How does an antibody grip a surface that is greasy in one place, acidic in another and basic in a third? The target here is a HIT domain-containing protein from Granulosicoccus, and the binder is an antibody Fv, a heavy-chain and a light-chain variable domain. Each structure and each verdict below is a prediction model's reading of the interface; none of it was measured at the bench. Numbering runs sequentially along each chain.

Target sequence: MSIHPRILADTLEVCTTTSAHIRLMNDSRWPWLILLPVQDGIEELHDLTHQQRDGFMADVNQVSRVVQQVTSCKSVNVAMLGNVVAQLHCHVVARDEGDPNWPAPVWGFGSSVAYGAKPAETLMRAVIKSFR

Starting design: VH: QVQLQQSDAELVKPGASVKISCKASGYSLNDRSLHWAKQKPEQGLEWIGYIVIDIGFTKYNEKFKGKATLTADKSSSTAYMQLNSLTSEDSAVYFCKRGRDKHWGQGTTLTVSS VL: DIQMTQSPASLSVSVGETVTITCRASENIYSWLAWYQQKQGKSPQLLVYAVSKLADGVPSRFSGSGSGTQYSLKINSLQSEDFGSYYCQHGDFFSATFGGGTRLEIK

Co-folded model of the target and the binder:
């Protein structure tokens, strides 16, 4: 099982479920999680079997719910963008009218701002707790 | 449409504990965090912490760890804040607030007096 | 921690005047800036969010502006119901910090 080096470099580990690796984008400008299927060789959503896709998307939905609960954000954006990293990965991003670049997408805007220990820990703890 | 109703004013002795309630009507408390704030007379507002009722997650301002305990009853849409080991410094108006939207409770005045 | 410095601490003004209240952040807070009004004995009421967006029902004589570390609330043609305290607030996804407040009193 291998996660693309660029994803490893840009993220912090949160947890692994039966369906997904869950990681936190190391960019404190937005609460931003990434999920990758635990199966090897998956590049597109349709590469997953129905059962694998159902489990993966259930985890995406759970992360989306807990992110909104913890942050009280106005909206959660969910996207899969494969142009730079082909390995399938799903972004879950909290968005609100006070955040950087609102209402435009987060991708390609500015430079990342790494987390301090405590804010990252809070979001990670909440996500982990939601899967217990 | 949406209302947060807090419990009545409290007069308590130093060293006691008190539990302040915040009840929602017109929506579920499960979908957002419920925040608590303190305001001493003629002073600014201080954030205490929040609770996410659905998953039992709490976060506190470090200043209030050990002083405040946040809980909730999911079935009655009611959140609670317990304040322990009360001193005169705890005399204040306490507000609940849903997430970052505009809905505040009316405030609960706590007076700690010997 | 982000610090919010609000000025002035108090103002004494007459109905019909225009006032400006300022708030300075210790670092760039993007658009994470709100303004609240609080009447004595009441809960805070949201006036402005995301720097310049008026909350529902807020009269257009209120306006917010600013960027980076410097922000302002302006009240044009001040009305008798506008007297009270005003607070700026920085609030991102994880935390909130209030300014020290401005008491607006009738002259």
């Amino acid at each position: 099982m291998s996660i693309h080096p660029r994803i490893l470099a840009d993220t912090l580990e949160v947890c692994t479920t039966t369906s997904a690796h869950i990681r936190l984008m190391n960019d404190s400008r937005w609460p931003w999680l990434i999920l990758l299927p635990v199966q090897d060789g998956i590049e597109e959503l349709h590469d997953l079997t129905h059962q694998q896709r159902d489990g993966f998307m259930a985890d995406v939905n759970q992360v989306s719910r807990v992110v909104q609960q913890v942050t009280s954000c106005k909206s959660v954006n969910v996207a899969m963008l494969g142009n730079v990293v082909a390995q399938l990965h799903c972004h879950v991003v909290a968005r609100d009218e006070g955040d950087p670049n609102w209402p435009a997408p987060v991708w390609g805007f500015g430079s990342s701002v790494a987390y301090g220990a405590k804010p990252a820990e809070t979001l990670m703890r909440a996500v982990i707790k939601s899967f217990r | 449409q949406v209302q947060l109703q807090q419990s009545d004013a409290e007069l308590v002795k130093p060293g006691a504990s008190v539990k302040i309630s915040c009840k929602a009507s017109g929506y579920s408390l499960n979908d957002r965090s419920l925040h608590w704030a303190k305001q001493k007379p003629e002073q600014g507002l201080e954030w205490i912490g929040y609770i996410v009722i659905d998953i039992g997650f709490t976060k506190y301002n470090e200043k209030f760890k050990g002083k405040a305990t946040l809980t909730a009853d999911k079935s009655s849409s009611t959140a609670y804040m317990q304040l322990n080991s009360l001193t005169s410094e705890d005399s204040a108006v306490y507000f609940c607030k849903r997430g970052r939207d505009k809905h505040w409770g009316q405030g609960t005045t706590l007076t700690v007096s010997s | 921690d982000i610090q919010m410095t609000q000025s002035p601490a108090s103002l004494s003004v007459s109905v019909g005047e225009t006032v400006t209240i300022t708030c300075r952040a210790s670092e760039n807070i993007y658009s994470w800036l709100a303004w609240y009004q609080q009447k004595q004995g009441k809960s805070p009421q949201l006036l402005v969010y995301a720097v310049s967006k008026l909350a529902d029902g807020v009269p257009s004589r209120f306006s917010g502006s600013g960027s980076g570390t410097q922000y302002s609330l302006k009240i044009n043609s001040l009305q008798s119901e506008d007297f009270g305290s005003y607070y700026c607030q920085h609030g991102d996804f994880f935390s909130a910090t209030f300014g020290g407040g401005t008491r607006l009193e009738i002259k």

The target's site combines a polar stretch (Q68, Q69, S72), a hydrophobic patch (P31, V70, A94, L123), an acidic loop (D96, E97, D99) and a helix bearing R125 and K129. In the starting model, heavy-chain F57 lies along that helix, and heavy-chain CDR1 hydrogen-bonds to Q69 and S72. Heavy-chain R100 and light-chain K53 form salt bridges with D96 and E97. Light-chain F93 sits among P31, T71, C73, A94, R95, D96 and D99.

Problem: Heavy-chain CDR2 changes at two places, Y50M and F57K. Y50 grazes the target's V70 and T122, while F57 covers T122, R125, A126 and K129. Can a flexible thioether and a positive charge take over?

Solution: The pair is predicted to weaken binding greatly, and the best design so far stays the starting one. The model finds no placement it trusts, so there are no new contacts to read. A likely factor is charge: K57 would bring a positive group toward the target's R125 and K129. The effect of Y50M cannot be separated.

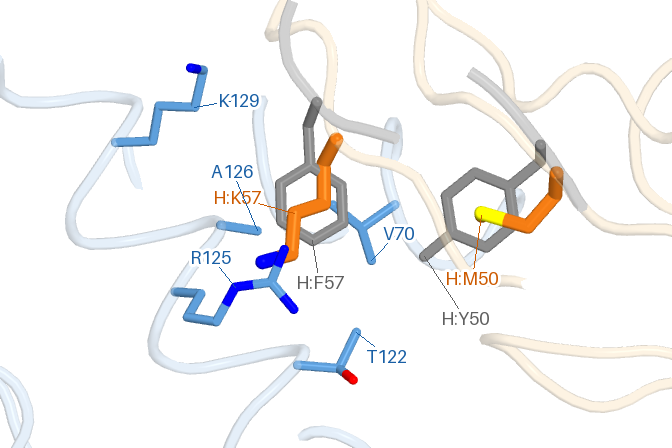
The heavy-chain changes F57K and Y50M laid onto the earlier design's pose, near the target's V70, T122, R125, A126 and K129, with old side chains gray, new ones orange and target residues blue. Here and below, any dashes link polar atoms that lie close in one sampled model; a bond that most other predictions lack is treated as absent in the text.

Problem: Heavy-chain R32L, in CDR1, replaces an arginine lying against the target's Q68 and S72. Light-chain Y49F, in the framework, removes a hydroxyl beside E97. What do these losses of polarity do?

Solution: Binding is predicted to stay about the same, so neither change is kept. L32 has no steady contact, F49 only skims E97, and heavy-chain S33 loses its backbone pairing with Q69. Heavy-chain E62 gains a salt bridge with the target's K118, which may offset some of the loss.

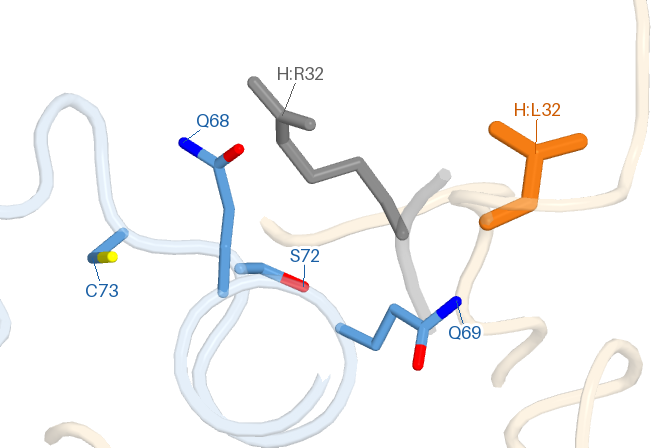
The heavy-chain change R32L near the target's Q68, Q69, S72 and C73.

Problem: Three heavy-chain changes come together: R32W in CDR1, Y50T in CDR2 and G99L in CDR3. G99 brushes the target's S72. Does more bulk at two positions make up for less at the third?

Solution: This design is disfavored by the calculation, and the best design so far is unchanged. W32 keeps S72 but leaves Q68, T50 has no steady contact, and L99 merely brushes T71 and S72. Threonine's smaller side chain may explain the loss at position 50. Because R32L was tolerated, losing the arginine is not an obvious culprit, and the three effects remain entangled.

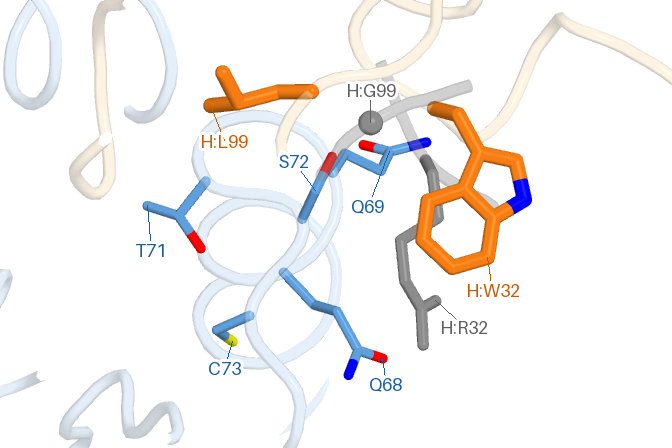
The heavy-chain changes R32W and G99L near the target's Q68, Q69, T71, S72 and C73.

Problem: Now heavy-chain F57S and R100Y combine with light-chain W32R, in CDR1. R100 holds the salt bridge with the target's D96, and W32 lies against D96 and D99. How much do these three contacts matter?

Solution: Little net change is predicted, and the starting design remains the best so far. S57 only grazes A126, Y100 turns to K74, and R32 of the light chain touches the acidic loop lightly. Meanwhile, heavy-chain R32 gains hydrogen bonds to Q68 and to the backbone of C73, and I55 reaches A126. These gains may balance the losses.

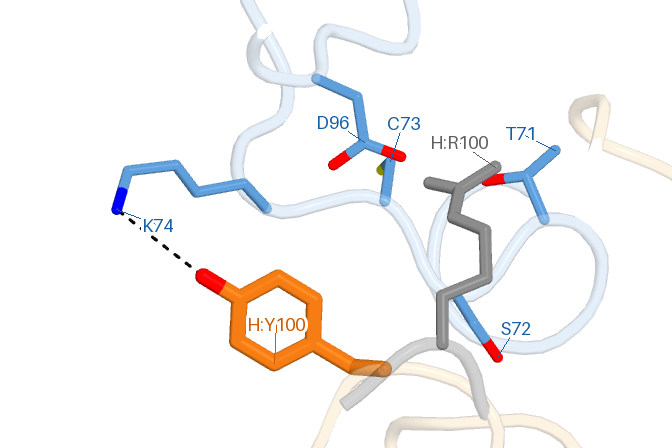
The heavy-chain change R100Y near the target's T71, S72, C73, K74 and D96.

Problem: Heavy-chain I53M, in CDR2, alters a residue with no steady target contact. Light-chain S31K, in CDR1, places a lysine where serine rests on G98, within the acidic loop. Does either matter?

Solution: The pair is predicted to strengthen binding, and both changes are carried forward. M53 still has no steady contact, and K31 still rests on G98. Light-chain F94 moves from L123 toward Y115 and P119. The contacts explain little, but a positive charge near D96, E97 and D99 is plausibly favorable. The changes were not tested apart.

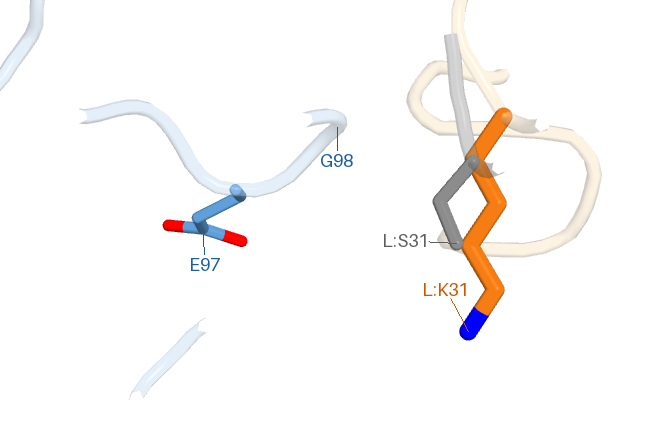
The light-chain change S31K near the target's E97 and G98.

Problem: Heavy-chain N30H changes a CDR1 residue whose backbone hydrogen-bonds to the target's Q69. Heavy-chain I55A trims a CDR2 side chain that sits on S130. What follows?

Solution: The calculation expects this design to hurt binding, so the best design so far keeps N30 and I55. H30 only brushes Q69, and A55 only brushes K129. Heavy-chain S33 loses its backbone pairing with Q69, and F57 leaves T122. The light chain gains contacts with P100, G98 and T71, evidently not enough to compensate. Alanine's small size probably contributes.

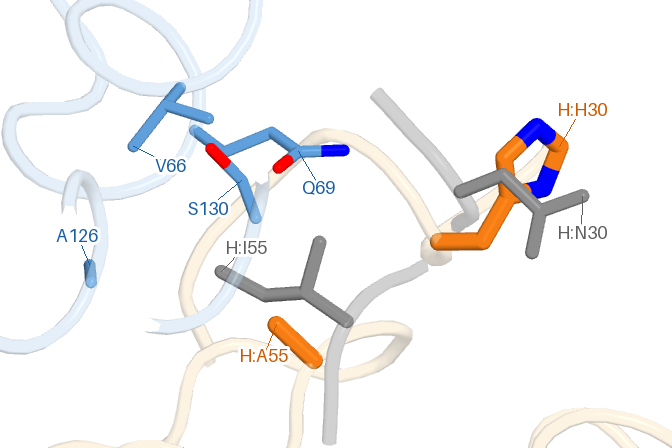
The heavy-chain changes I55A and N30H near the target's V66, Q69, A126 and S130.

Problem: Heavy-chain Y50T is paired with light-chain F93V, in CDR3. F93 touches the target's W30, P31, T71, C73, A94, R95, D96 and D99. Can a small branched side chain fill that role?

Solution: Binding is predicted to be much weaker, and the best design so far stands. The model no longer commits to a docked arrangement. Valine is far smaller than phenylalanine and has no ring, so it probably cannot cover the same surface, though Y50T may share the blame.

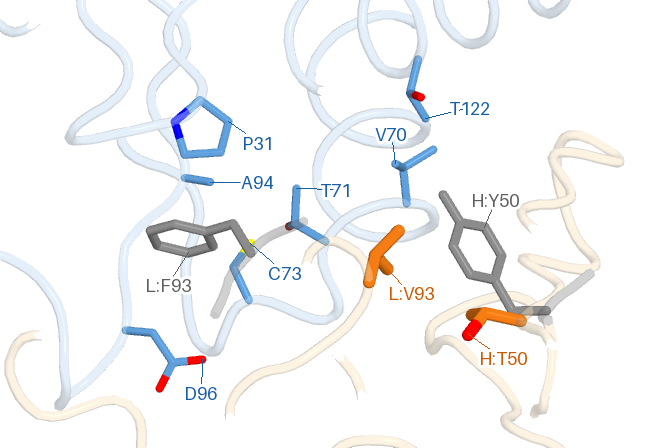
The light-chain change F93V and heavy-chain change Y50T laid onto the earlier design's pose, near the target's P31, V70, T71, C73, A94, D96 and T122.

Problem: Three heavy-chain changes arrive together: N30L and S33N in CDR1, and R100G in CDR3. The last deletes the side chain that pairs with the target's D96. Is the salt bridge worth more than what CDR1 might gain?

Solution: This design is favored by the calculation, and all three changes are kept. L30 retains the backbone hydrogen bond to Q69. N33 keeps its bonds with Q69 and S72, and its side chain adds one to the backbone of V70. G100 only grazes S72, while heavy-chain E62 pairs with K118. Asparagine's amide, able to hydrogen-bond in several ways, may account for part of the gain.

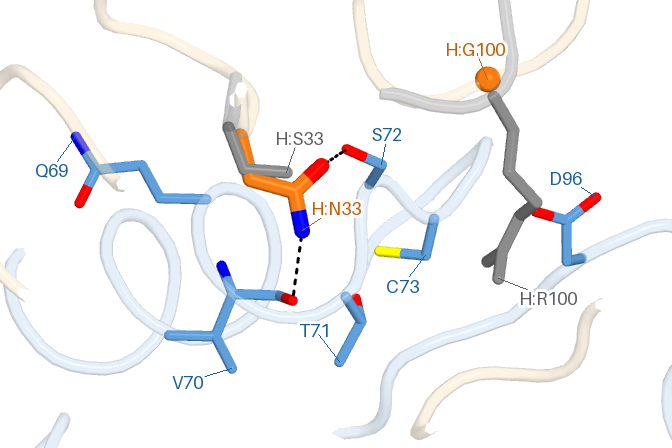
The heavy-chain changes S33N and R100G near the target's Q69, V70, T71, S72, C73 and D96.

Problem: Heavy-chain V52N puts an amide where a CDR2 valine meets the target's Q69 and V70. Light-chain W32S removes the indole resting on D96, G98 and D99. Will the interface hold?

Solution: A large loss of binding is predicted, and the best design so far keeps V52 and W32. No reliable pose emerges. Serine covers far less surface than tryptophan, and asparagine is a poorer partner than valine for V70; either could be responsible.

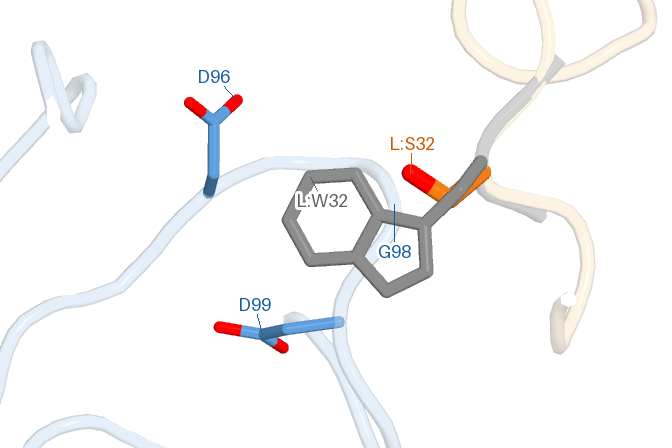
The light-chain change W32S laid onto the earlier design's pose, near the target's D96, G98 and D99.

Problem: Heavy-chain Y50W enlarges the aromatic group near the target's V70 and T122. Heavy-chain K59N, also in CDR2, shortens a side chain grazing T122. Does fuller contact here change the outcome?

Solution: Predicted binding is essentially level, so neither change is adopted. W50 settles against V70 and T122, N59 sits more firmly on T122, and the backbone of I55 bonds to K129. However, light-chain F93 leaves W30, and F94 leaves Y115. The larger ring probably does improve the local contact, but the whole gains nothing clear.

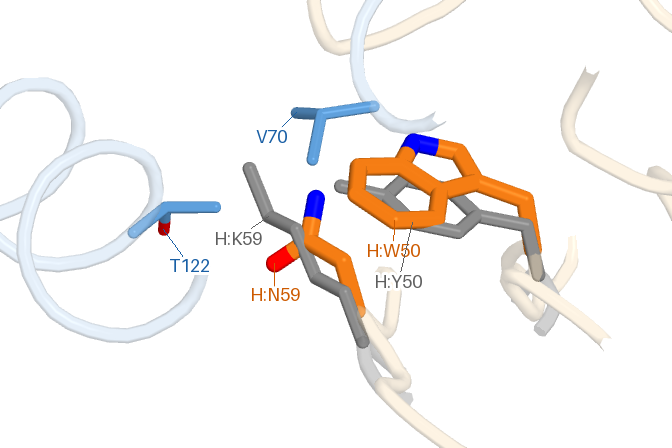
The heavy-chain changes Y50W and K59N near the target's V70 and T122.

Problem: Heavy-chain D31N and R32N neutralize two neighboring charges in CDR1. In the best design so far, R32 hydrogen-bonds to the target's Q68, and D31 grazes Q68 and Q69. Are the charges needed?

Solution: The double change is predicted to impair binding, and D31 and R32 stay. N32 bonds to S72 instead of Q68, and N31 skims R65 and Q69. Heavy-chain N33 loses its backbone bonds with Q69 and S72, though its side chain now reaches the backbone of Q69. That disturbed pairing is a plausible cause, but the two changes are not separated.

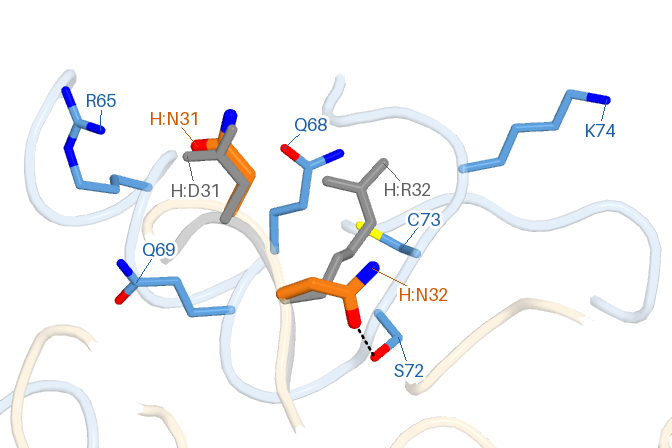
The heavy-chain changes R32N and D31N near the target's R65, Q68, Q69, S72, C73 and K74.

Problem: Heavy-chain L30N restores the original asparagine, while light-chain W32F trades a large ring for a smaller one beside the acidic loop. What do the two do together?

Solution: The calculation sees no real difference, and the best design so far keeps L30 and W32. N30 still makes its backbone bond to Q69, which does not depend on the side chain. F32 keeps G98 and D99 but gives up D96. Remaining aromatic probably lets it preserve most of tryptophan's contact.

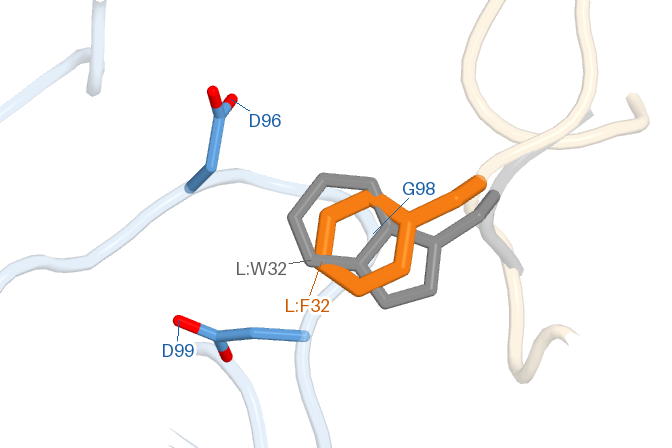
The light-chain change W32F near the target's D96, G98 and D99.

Problem: In the light chain, W32R adds a positive charge near the acidic loop, while K53Y, in CDR2, removes the one paired with the target's E97. Is this a fair exchange?

Solution: Roughly even, by prediction, and neither change is carried forward. R32 turns away to hydrogen-bond with the backbones of S28 and R29. Y53 rests on E97 and G98, and light-chain Y49 gains a hydrogen bond to E97. These polar and aromatic contacts may compensate for the lost salt bridge.

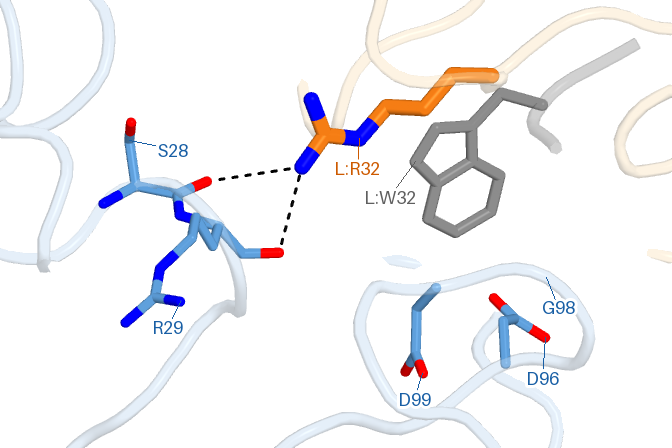
The light-chain change W32R near the target's S28, R29, D96, G98 and D99.

Problem: Heavy-chain F57N and G99T join light-chain F93G. Two aromatic rings vanish, one of them leaving no side chain at all. What remains of the interface?

Solution: Binding is predicted to suffer badly, and the best design so far is retained. The model offers no dependable pose. Glycine cannot fill the space F93 occupies, which is a likely reason, but the shares of F57N and G99T are unknown.

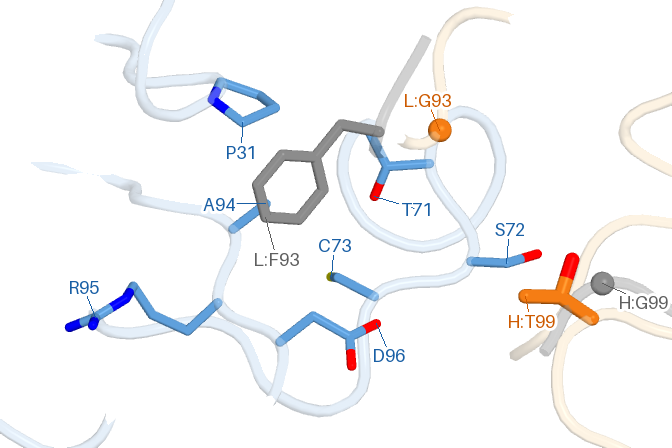
The light-chain change F93G and heavy-chain change G99T laid onto the earlier design's pose, near the target's P31, T71, S72, C73, A94, R95 and D96.

Problem: Heavy-chain F57R is combined with light-chain F93K and F94Q. F94, in CDR3, rests on the target's P31, Y115 and P119. Can long polar side chains replace three rings?

Solution: The calculation strongly disfavors them, and all three phenylalanines stay. Again the binder has no trustworthy placement. Losing three hydrophobic rings at once is the simplest explanation, and the combination cannot say which counts most.

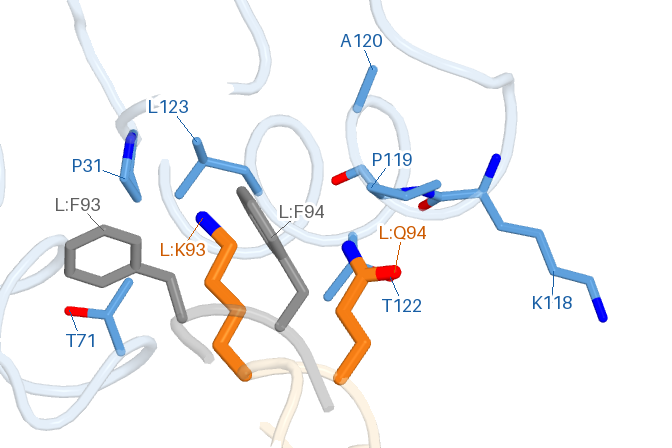
The light-chain changes F93K and F94Q laid onto the earlier design's pose, near the target's P31, T71, K118, P119, A120, T122 and L123.

Problem: Heavy-chain D31L and R32Q accompany light-chain F93M. Methionine is hydrophobic and fairly large, but not aromatic. Is that enough at position 93?

Solution: A severe weakening is predicted, leaving the best design so far in place. This time there is a pose to inspect: M93 keeps P31, T71 and A94 but loses W30, C73, R95, D96 and D99. Heavy-chain N33 also loses its backbone bonds with Q69 and S72. Methionine's lack of a broad, flat ring may explain the narrower contact, though the CDR1 changes may contribute.

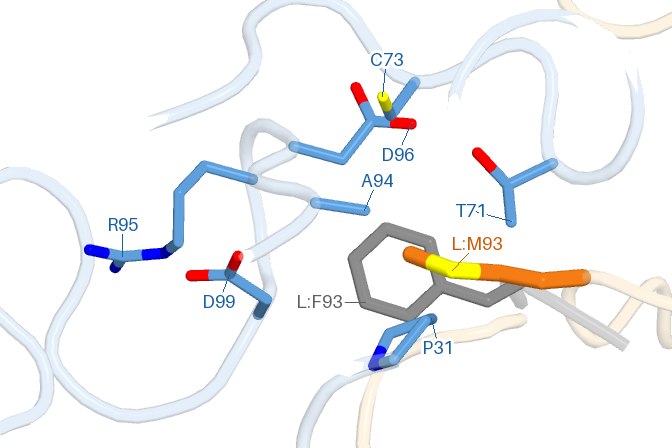
The light-chain change F93M near the target's P31, T71, C73, A94, R95, D96 and D99.

Problem: Heavy-chain Y50W and light-chain W32F, each seen before with another partner, now meet. One enlarges a ring near the target's V70 and T122; the other shrinks a ring near G98 and D99. Do they work together?

Solution: Together they are predicted to improve binding, and both are kept. W50 lies against V70 and T122, and F32 holds G98 and D99. The backbones of heavy-chain I55 and G56 bond to K129, and K59 hydrogen-bonds to T122. Some light-chain contacts with W30 and Y115 disappear. The larger ring at position 50 may help, but the credit belongs to the pair.

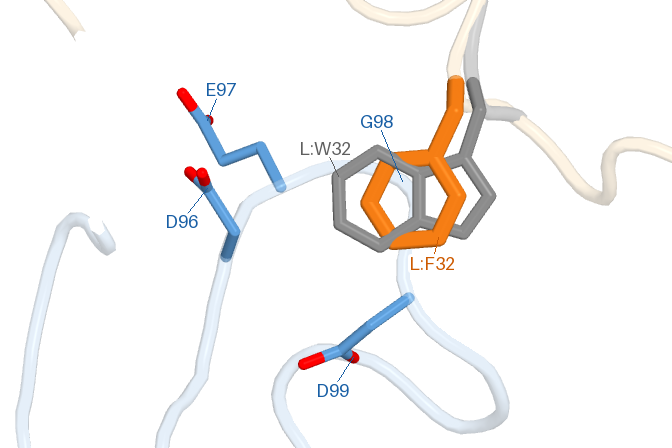
The light-chain change W32F near the target's D96, E97, G98 and D99.

The best design overall is this one, predicted to bind far better than the start. It carries heavy-chain N30L, S33N, Y50W, I53M and R100G, and light-chain S31K and W32F.

Final design: VH: QVQLQQSDAELVKPGASVKISCKASGYSLLDRNLHWAKQKPEQGLEWIGWIVMDIGFTKYNEKFKGKATLTADKSSSTAYMQLNSLTSEDSAVYFCKRGGDKHWGQGTTLTVSS VL: DIQMTQSPASLSVSVGETVTITCRASENIYKFLAWYQQKQGKSPQLLVYAVSKLADGVPSRFSGSGSGTQYSLKINSLQSEDFGSYYCQHGDFFSATFGGGTRLEIK

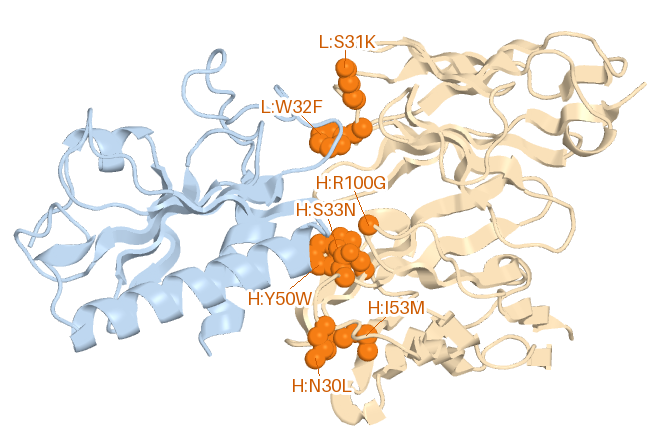
The whole final complex, with the target pale blue, the binder pale orange and the side chains that differ from the start as orange spheres.

What does this target want from a binder? The predictions favor an aromatic side chain at light-chain 93, against P31, T71 and A94: valine, glycine, lysine and methionine all came with large losses, though always alongside other changes. At heavy-chain 50, they favor a large ring facing V70 and T122. Tryptophan held level or gained, while threonine and methionine appeared only in weakened designs.

In heavy-chain CDR1, hydrogen bonding to Q69, V70 and S72 looks valuable. Asparagine at 33 suits it, though its gain came with two other changes. Arginine at 32 is a sensible default, yet leucine was tolerated there. Position 30 works through its backbone, with leucine or asparagine.

Near the acidic loop, lysine at light-chain 31 is favored, with its share unproven. Individual salt bridges look replaceable: designs lacking the one to D96 or the one to E97 held up. Light-chain 32 accepts phenylalanine or arginine, while serine appeared only in a failing pair. Against the basic helix, phenylalanine at heavy-chain 57 is the safer choice; serine was tolerated once, but lysine and arginine, which add positive charge near R125 and K129, are best avoided.